The target is a HicA family toxin of a type II toxin-antitoxin system, from unclassified Planctomycetota.

Target sequence: MAERVPFGLVLELLESHGWRLQRIVQPYRIFTKGRELPILIPVEDKMVSTVYVDKIERILRTEGESE

Starting nanobody, numbered sequentially: EVQLVESGGGLVQPGGSLRLSCAASGRTDSIDLFAWFRQAPGQEREFVAGILTPGGFKLYADSVRGRFTNSRDNSKNTLYLQMNSLRAEDTAVYYCAAVRNLDGFLAELPREVDYWGQGTLVTVSS

Predicted complex (target, then binder):
Amino acid sequence: MAERVPFGLVLELLESHGWRLQRIVQPYRIFTKGRELPILIPVEDKMVSTVYVDKIERILRTEGESE
Amino acid sequence: EVQLVESGGGLVQPGGSLRLSCAASGRTDSIDLFAWFRQAPGQEREFVAGILTPGGFKLYADSVRGRFTNSRDNSKNTLYLQMNSLRAEDTAVYYCAAVRNLDGFLAELPREVDYWGQGTLVTVSS
Repeated sequence: MAERVPFGLVLELLESHGWRLQRIVQPYRIFTKGRELPILIPVEDKMVSTVYVDKIERILRTEGESE
Repeated sequence: EVQLVESGGGLVQPGGSLRLSCAASGRTDSIDLFAWFRQAPGQEREFVAGILTPGGFKLYADSVRGRFTNSRDNSKNTLYLQMNSLRAEDTAVYYCAAVRNLDGFLAELPREVDYWGQGTLVTVSS
């Protein structure tokens, strides 16, 4: 059903975890945070595939496990 | 089909410099990312540096930022990795990589890489 989500929701999710939209290089939105490797998210028609949302959530969960 | 051939690896002292080259040939027009990865013994392959083909934006792993500089000579379809201030932990086999359909998550795994070079060994002996 919802195989894509609006990019605005992805932006809010990443920003809430300290990631910032650094650059747009079509089709990618490039997010950075401190020492982390960049996250590059393909965006089409202002939408993001849930495949990438799932990957983002896993990355964000792993950040919570840093000790 | 894309072919990648690395060269320039070798033995270097800590604090030294080395320049790697990667000659790319074949159908390179649909590549989204050219990148360098490295693999130390007993470790998984990790991202080092990359260049997005749209716009030429350069990416670096934090562990090498400020020490390594990647670049691309578009006229020769050749990628370079200038490695300065080398450390023992930089010892690894360095691979040139090309990604046709970038998935956006370079740090997690190199499994989406479409083409690999043969690798070139860099040894930083202390």

All structures here are computed rather than measured, and each effect comes from comparing predicted interfaces.

The starting nanobody, our first reference, has no reliable pose and thus no known contacts. What happens with L52I in its CDR2 and F105D and E108K in its CDR3? The variant ranks worse and is discarded. It also lacks a reliable pose, so contacts cannot explain why.

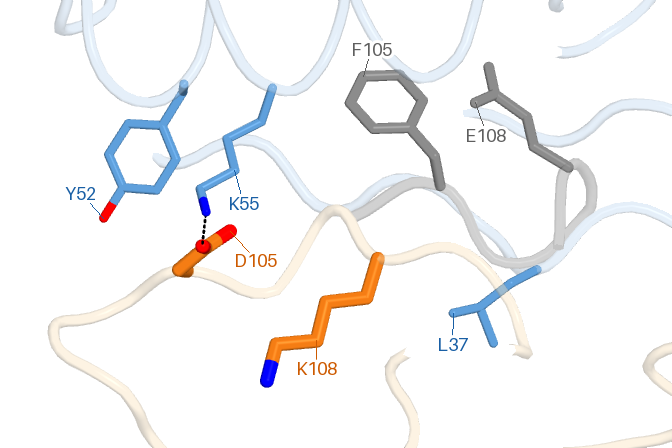
F105D and E108K near target L37, Y52 and K55, with the old binder laid onto the new pose, old side chains gray, new ones orange and target residues blue. In every panel, a dashed line is a polar contact in that particular model; some don't hold up in repeat predictions, and the text doesn't count them.

How does the same reference respond to L52R and F57Y in CDR2, plus L106Y in CDR3? These swaps are computed to be unfavorable. The binder remains unplaced, leaving no interface to interpret.

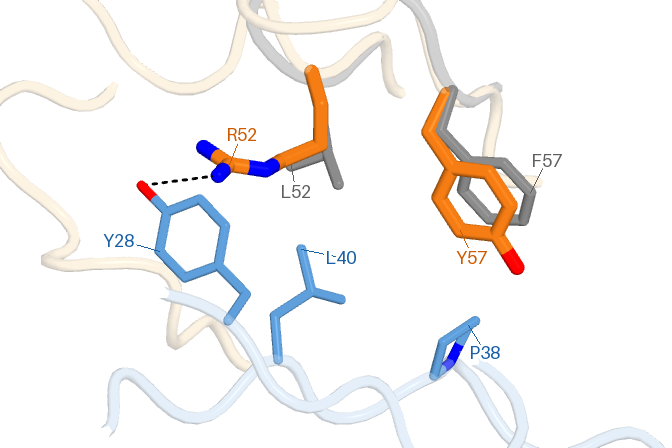
F57Y and L52R near target Y28, P38 and L40, with the old binder laid onto the new pose.

What about G104N, F105G and E108D, all in CDR3 and again without known contacts? This round is predicted to diminish binding. No trustworthy pose emerges to suggest a cause.

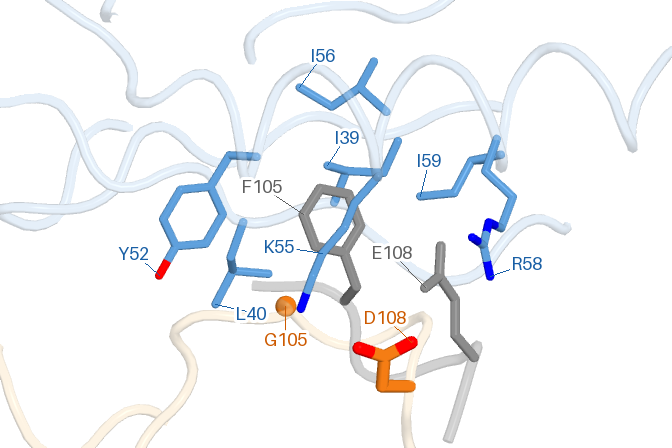
F105G and E108D near target I39, L40, Y52 and I59.

What follows when F57Y is paired with the CDR3 swaps L102P and D103G in the still unplaced binder? The design ranks far better and becomes the reference. In a now confident pose, Y57 rests against R23, V25 and I30 on the target's strands, P102 meets target Y28, and G103 grazes target L40, P42, Y52 and K55. Proline restricts the backbone while glycine permits unusual turns, so together they may shape CDR3 to fit, though no swap is isolated.

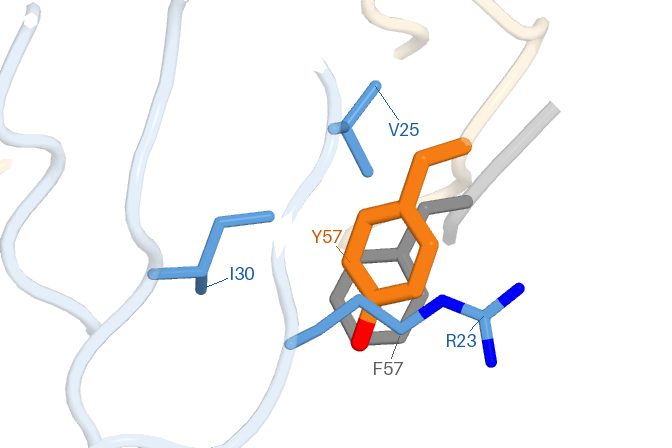
F57Y with target R23, V25 and I30.

Binder L52 lies against target V25 and Y28, and F105 sits among target W19, I39, I56 and I59. Binder L106 covers target L37, P38 and L40, with a backbone hydrogen bond to P38. What do L52Q, F105Y and L106D do? They are expected to reduce affinity sharply and are dropped. The pose becomes uncertain again, plausibly because three greasy contacts turn more polar at once.

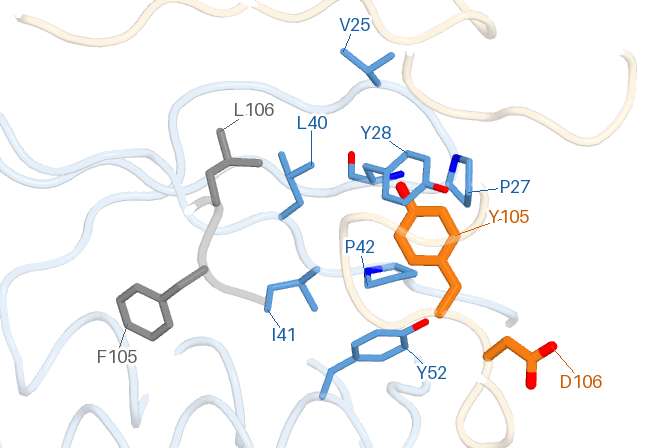
F105Y and L106D near target V25, Y28, L40 and Y52, with the variant laid onto the earlier design's pose.

In CDR3, A107 only brushes target L37, while E108 leans on target I59. How do A107R and E108H fare? The pair is predicted to boost binding and joins the reference. R107 forms salt bridges with target E36 and E63, and H108 keeps the I59 contact while hydrogen-bonding to E63. Adding a positive charge and removing a negative one probably suits this acidic patch.

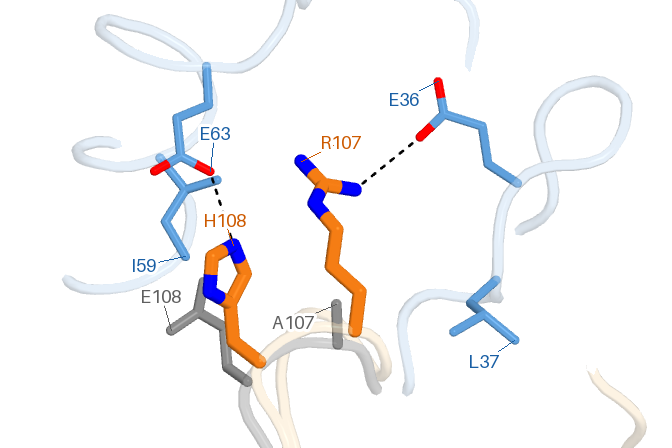
A107R and E108H with target E36, L37, I59 and E63.

P54 in CDR2 skims target V25 and Q26, and binder G104 makes a backbone hydrogen bond with target L40. Where do P54S and G104V leave the design? It ranks worse, so the reference stands. S54 changes little, but V104 trades the backbone bond for contact with Y52 and I56 on the target's helix. Binder L106 loses its bond to target P38, and R107 and H108 lose theirs to target E63, suggesting that the added bulk displaces the loop.

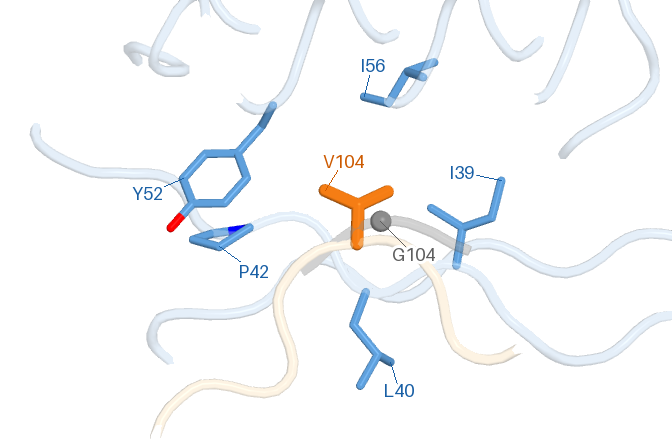
G104V with target I39, L40, P42, Y52 and I56.

Binder L59, in CDR2, is just within reach of target P38, while F105 fills a hydrophobic pocket of target W19, I39, I56, I59 and L60. What is the effect of L59N with F105Y? The combination is computed to be unfavorable. N59 settles against P38, but Y105 hydrogen-bonds to target E36 and loses W19, I56 and L60. The hydroxyl may keep the ring from seating deeply, and binder R107 also loses target E63.

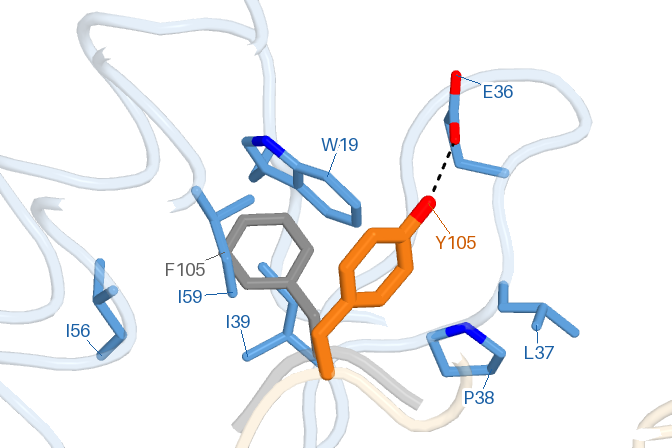
F105Y with target W19, E36, I39, I56 and I59.

Suppose P54S and G104V return alongside R107A, replacing the arginine that bridges target E36 and E63. What then? Predicted affinity falls below the reference. A107 merely grazes target L37, V104 presses on target Y52, K55 and I56, and binder F105 loses target W19, I39 and I56. Missing salt bridges and a disturbed pocket could both contribute.

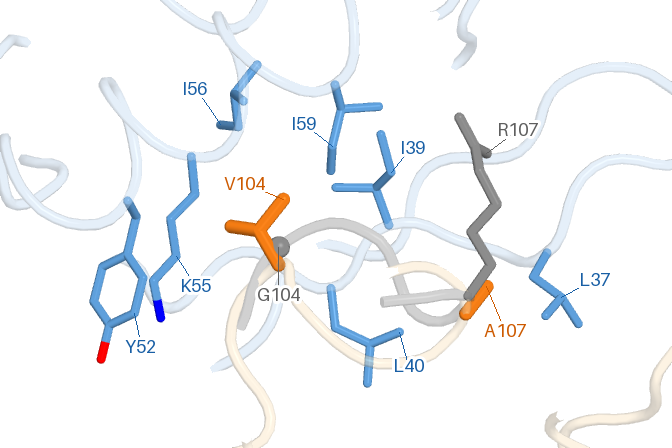
G104V and R107A with target L37, Y52, K55 and I56.

D32 in CDR1 touches and hydrogen-bonds to target Y28, binder Y57 covers target R23, V25 and I30, and N101 in CDR3 lightly meets target Y28 and Y52. How do D32G, Y57R and N101V compare? This round ranks worse. V101 gains target P42, but G32 gives up the hydrogen bond, and R57 loses I30 while bringing its positive charge near R23. Repulsion and the missing bond likely outweigh the gain.

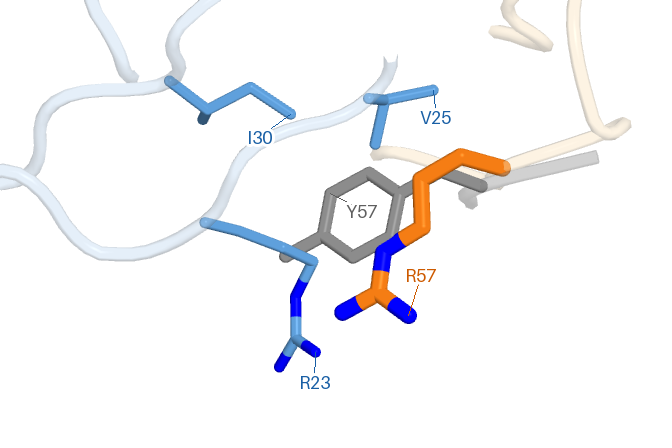
Y57R with target R23, V25 and I30.

Binder P102 nestles against target Y28 and L40, and L106 lies along target P38 and L40. What comes of P102M and L106Y? A steep drop in binding is predicted. With no dependable pose the cause is unclear, though a looser loop or an oversized ring at 106 could be responsible.

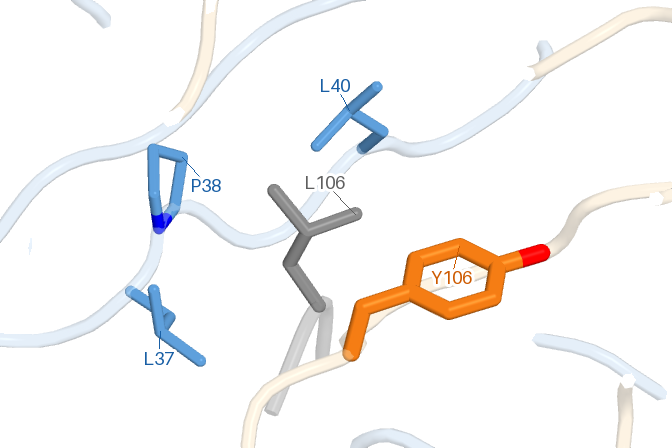
L106Y with target L37, P38 and L40.

Consider the turn where binder P102 contacts target Y28 and L40, G103 skims the surface near target K55, and G104 bonds to the backbone of L40. What do P102L, G103D and G104I bring? The variant ranks far worse. Yet L102 keeps both contacts, D103 forms a salt bridge with K55, and I104 retains the backbone bond while packing against target L40, I41, P42, Y52 and I56. Elsewhere, binder D32 loses Y28 and L52 loses target V25. The turn's shape may matter more than its added contacts.

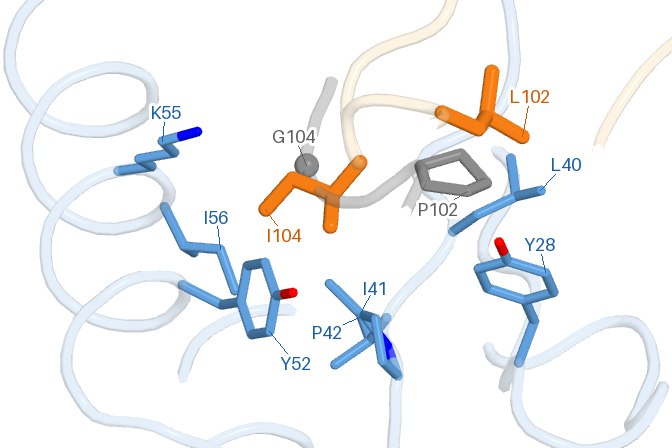
P102L and G104I with target Y28, L40, P42, Y52 and I56.

Binder G103 makes only glancing contacts, F105 occupies the hydrophobic pocket, and R107 pairs with the two target glutamates. How does the design take G103A, F105W and R107Y? The swaps are expected to reduce affinity. A103 meets target P42 and Y52, while W105 and Y107 hydrogen-bond to the target backbone at L37 and P38, respectively. However, W105 misses target W19, I56 and L60, the salt bridges vanish, and binder L106 lets go of P38. Tryptophan may be too large for the pocket.

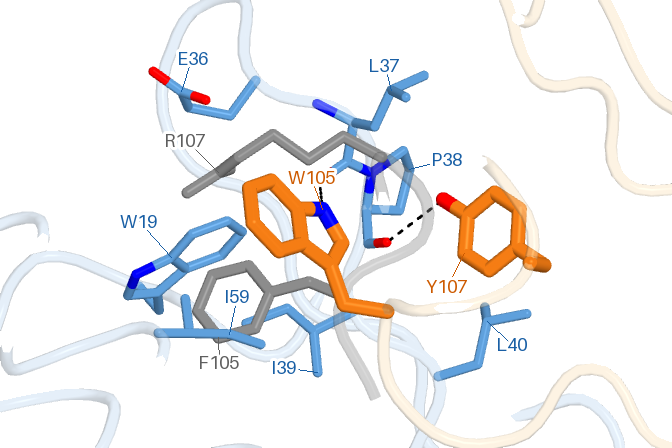
F105W and R107Y with target W19, E36, L37, P38 and I59.

Binder G104 and L106 hold the target backbone at L40 and P38, next to the salt bridges of R107. What is the result of G104A, L106V and R107H? They are computed to be unfavorable. A104 keeps its bond and touches target K55, but V106 loses its bond and most of its packing, and H107 rests on target I59 without salt bridges. Binder F105 also loses target W19, I39 and I56, hinting that the loop has shifted.

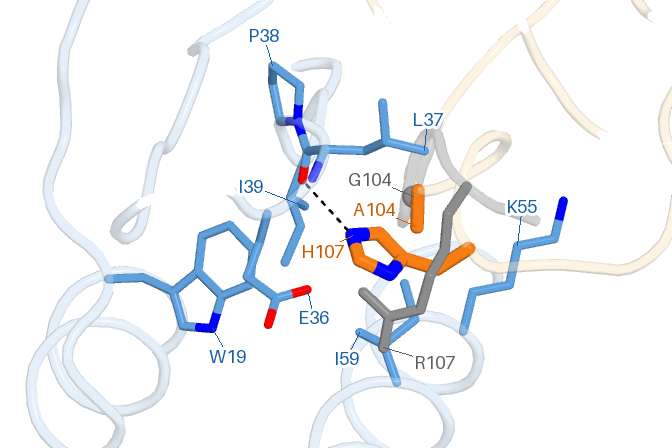
G104A and R107H with target W19, E36, K55 and I59.

What if those two backbone-bonding positions receive G104L and L106I instead? The design ranks worse. L104 keeps its bond and lies against target I39, Y52, K55 and I56, while I106 touches target L37 and L40 but loses P38. Binder F105 parts from target W19, I56 and L60, so a side chain at 104 may compete with it for room.

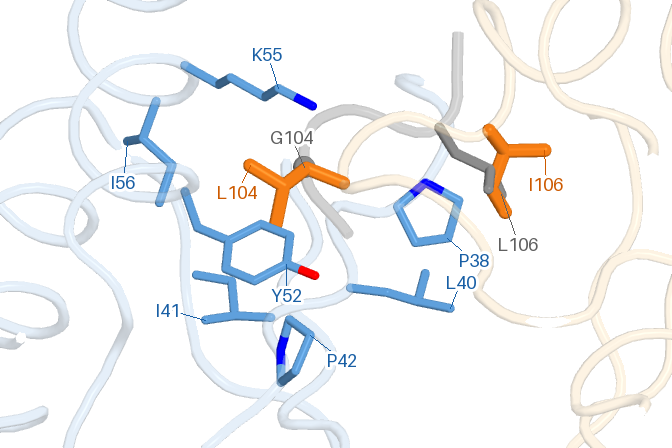
G104L and L106I with target P38, L40, Y52, K55 and I56.

Binder P54 skims target V25 and Q26, L106 grips target P38 and L40, and P110 in CDR3 has no lasting target contact. How do P54S, L106I and P110L turn out? They are predicted to boost binding greatly and enter the reference. I106 spans target L37, P38 and L40 with the backbone bond intact, and binder L59 closes onto P38. S54 still only skims, and L110 stays off the target, so contacts explain little of so large a gain. Removing prolines may relax the loops, but no swap can be credited alone. Earlier losses with P54S or L106I all included a replacement of G104.

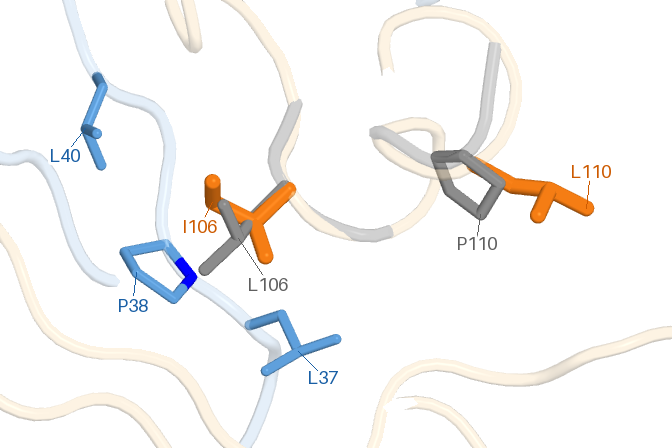
L106I and P110L with target L37, P38 and L40.

This design is the best overall and ranks far better than the start, carrying P54S, F57Y, L102P, D103G, L106I, A107R, E108H and P110L.

Final sequence: EVQLVESGGGLVQPGGSLRLSCAASGRTDSIDLFAWFRQAPGQEREFVAGILTSGGYKLYADSVRGRFTNSRDNSKNTLYLQMNSLRAEDTAVYYCAAVRNPGGFIRHLLREVDYWGQGTLVTVSS

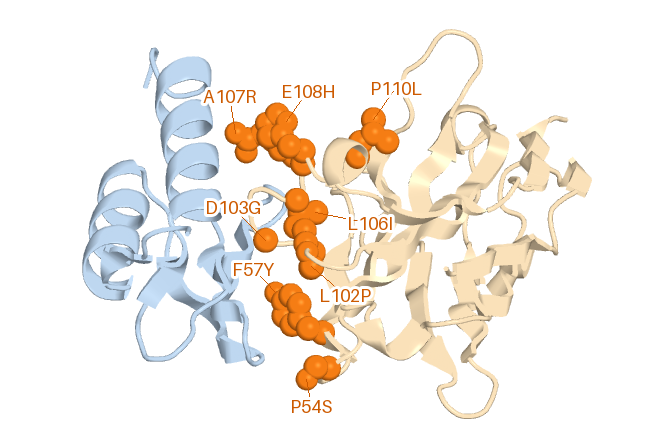
The whole final complex, with the target pale blue, the binder pale orange and side chains that differ from the start as orange spheres.

The predictions favor a CDR3 with proline at 102 and glycines at 103 and 104, running along the target with backbone bonds to L40 and P38. They favor phenylalanine at binder 105 for the pocket of target W19, I39, I56, I59 and L60, and isoleucine or leucine at 106 over target L37, P38 and L40. Around this hydrophobic core, binder R107 and H108 suit the acidic patch of target E36 and E63, while binder E112 and framework D62 pair with target K55 and R35. Binder D32, L52 and Y57 supply a hydrogen bond and nonpolar cover for the target strands around V25 and Y28.

Although swaps always came in groups, the predictions argue against any side chain at binder 104, polar or larger residues at 105 and 106, losing the arginine at 107, and placing a positive charge beside target R23.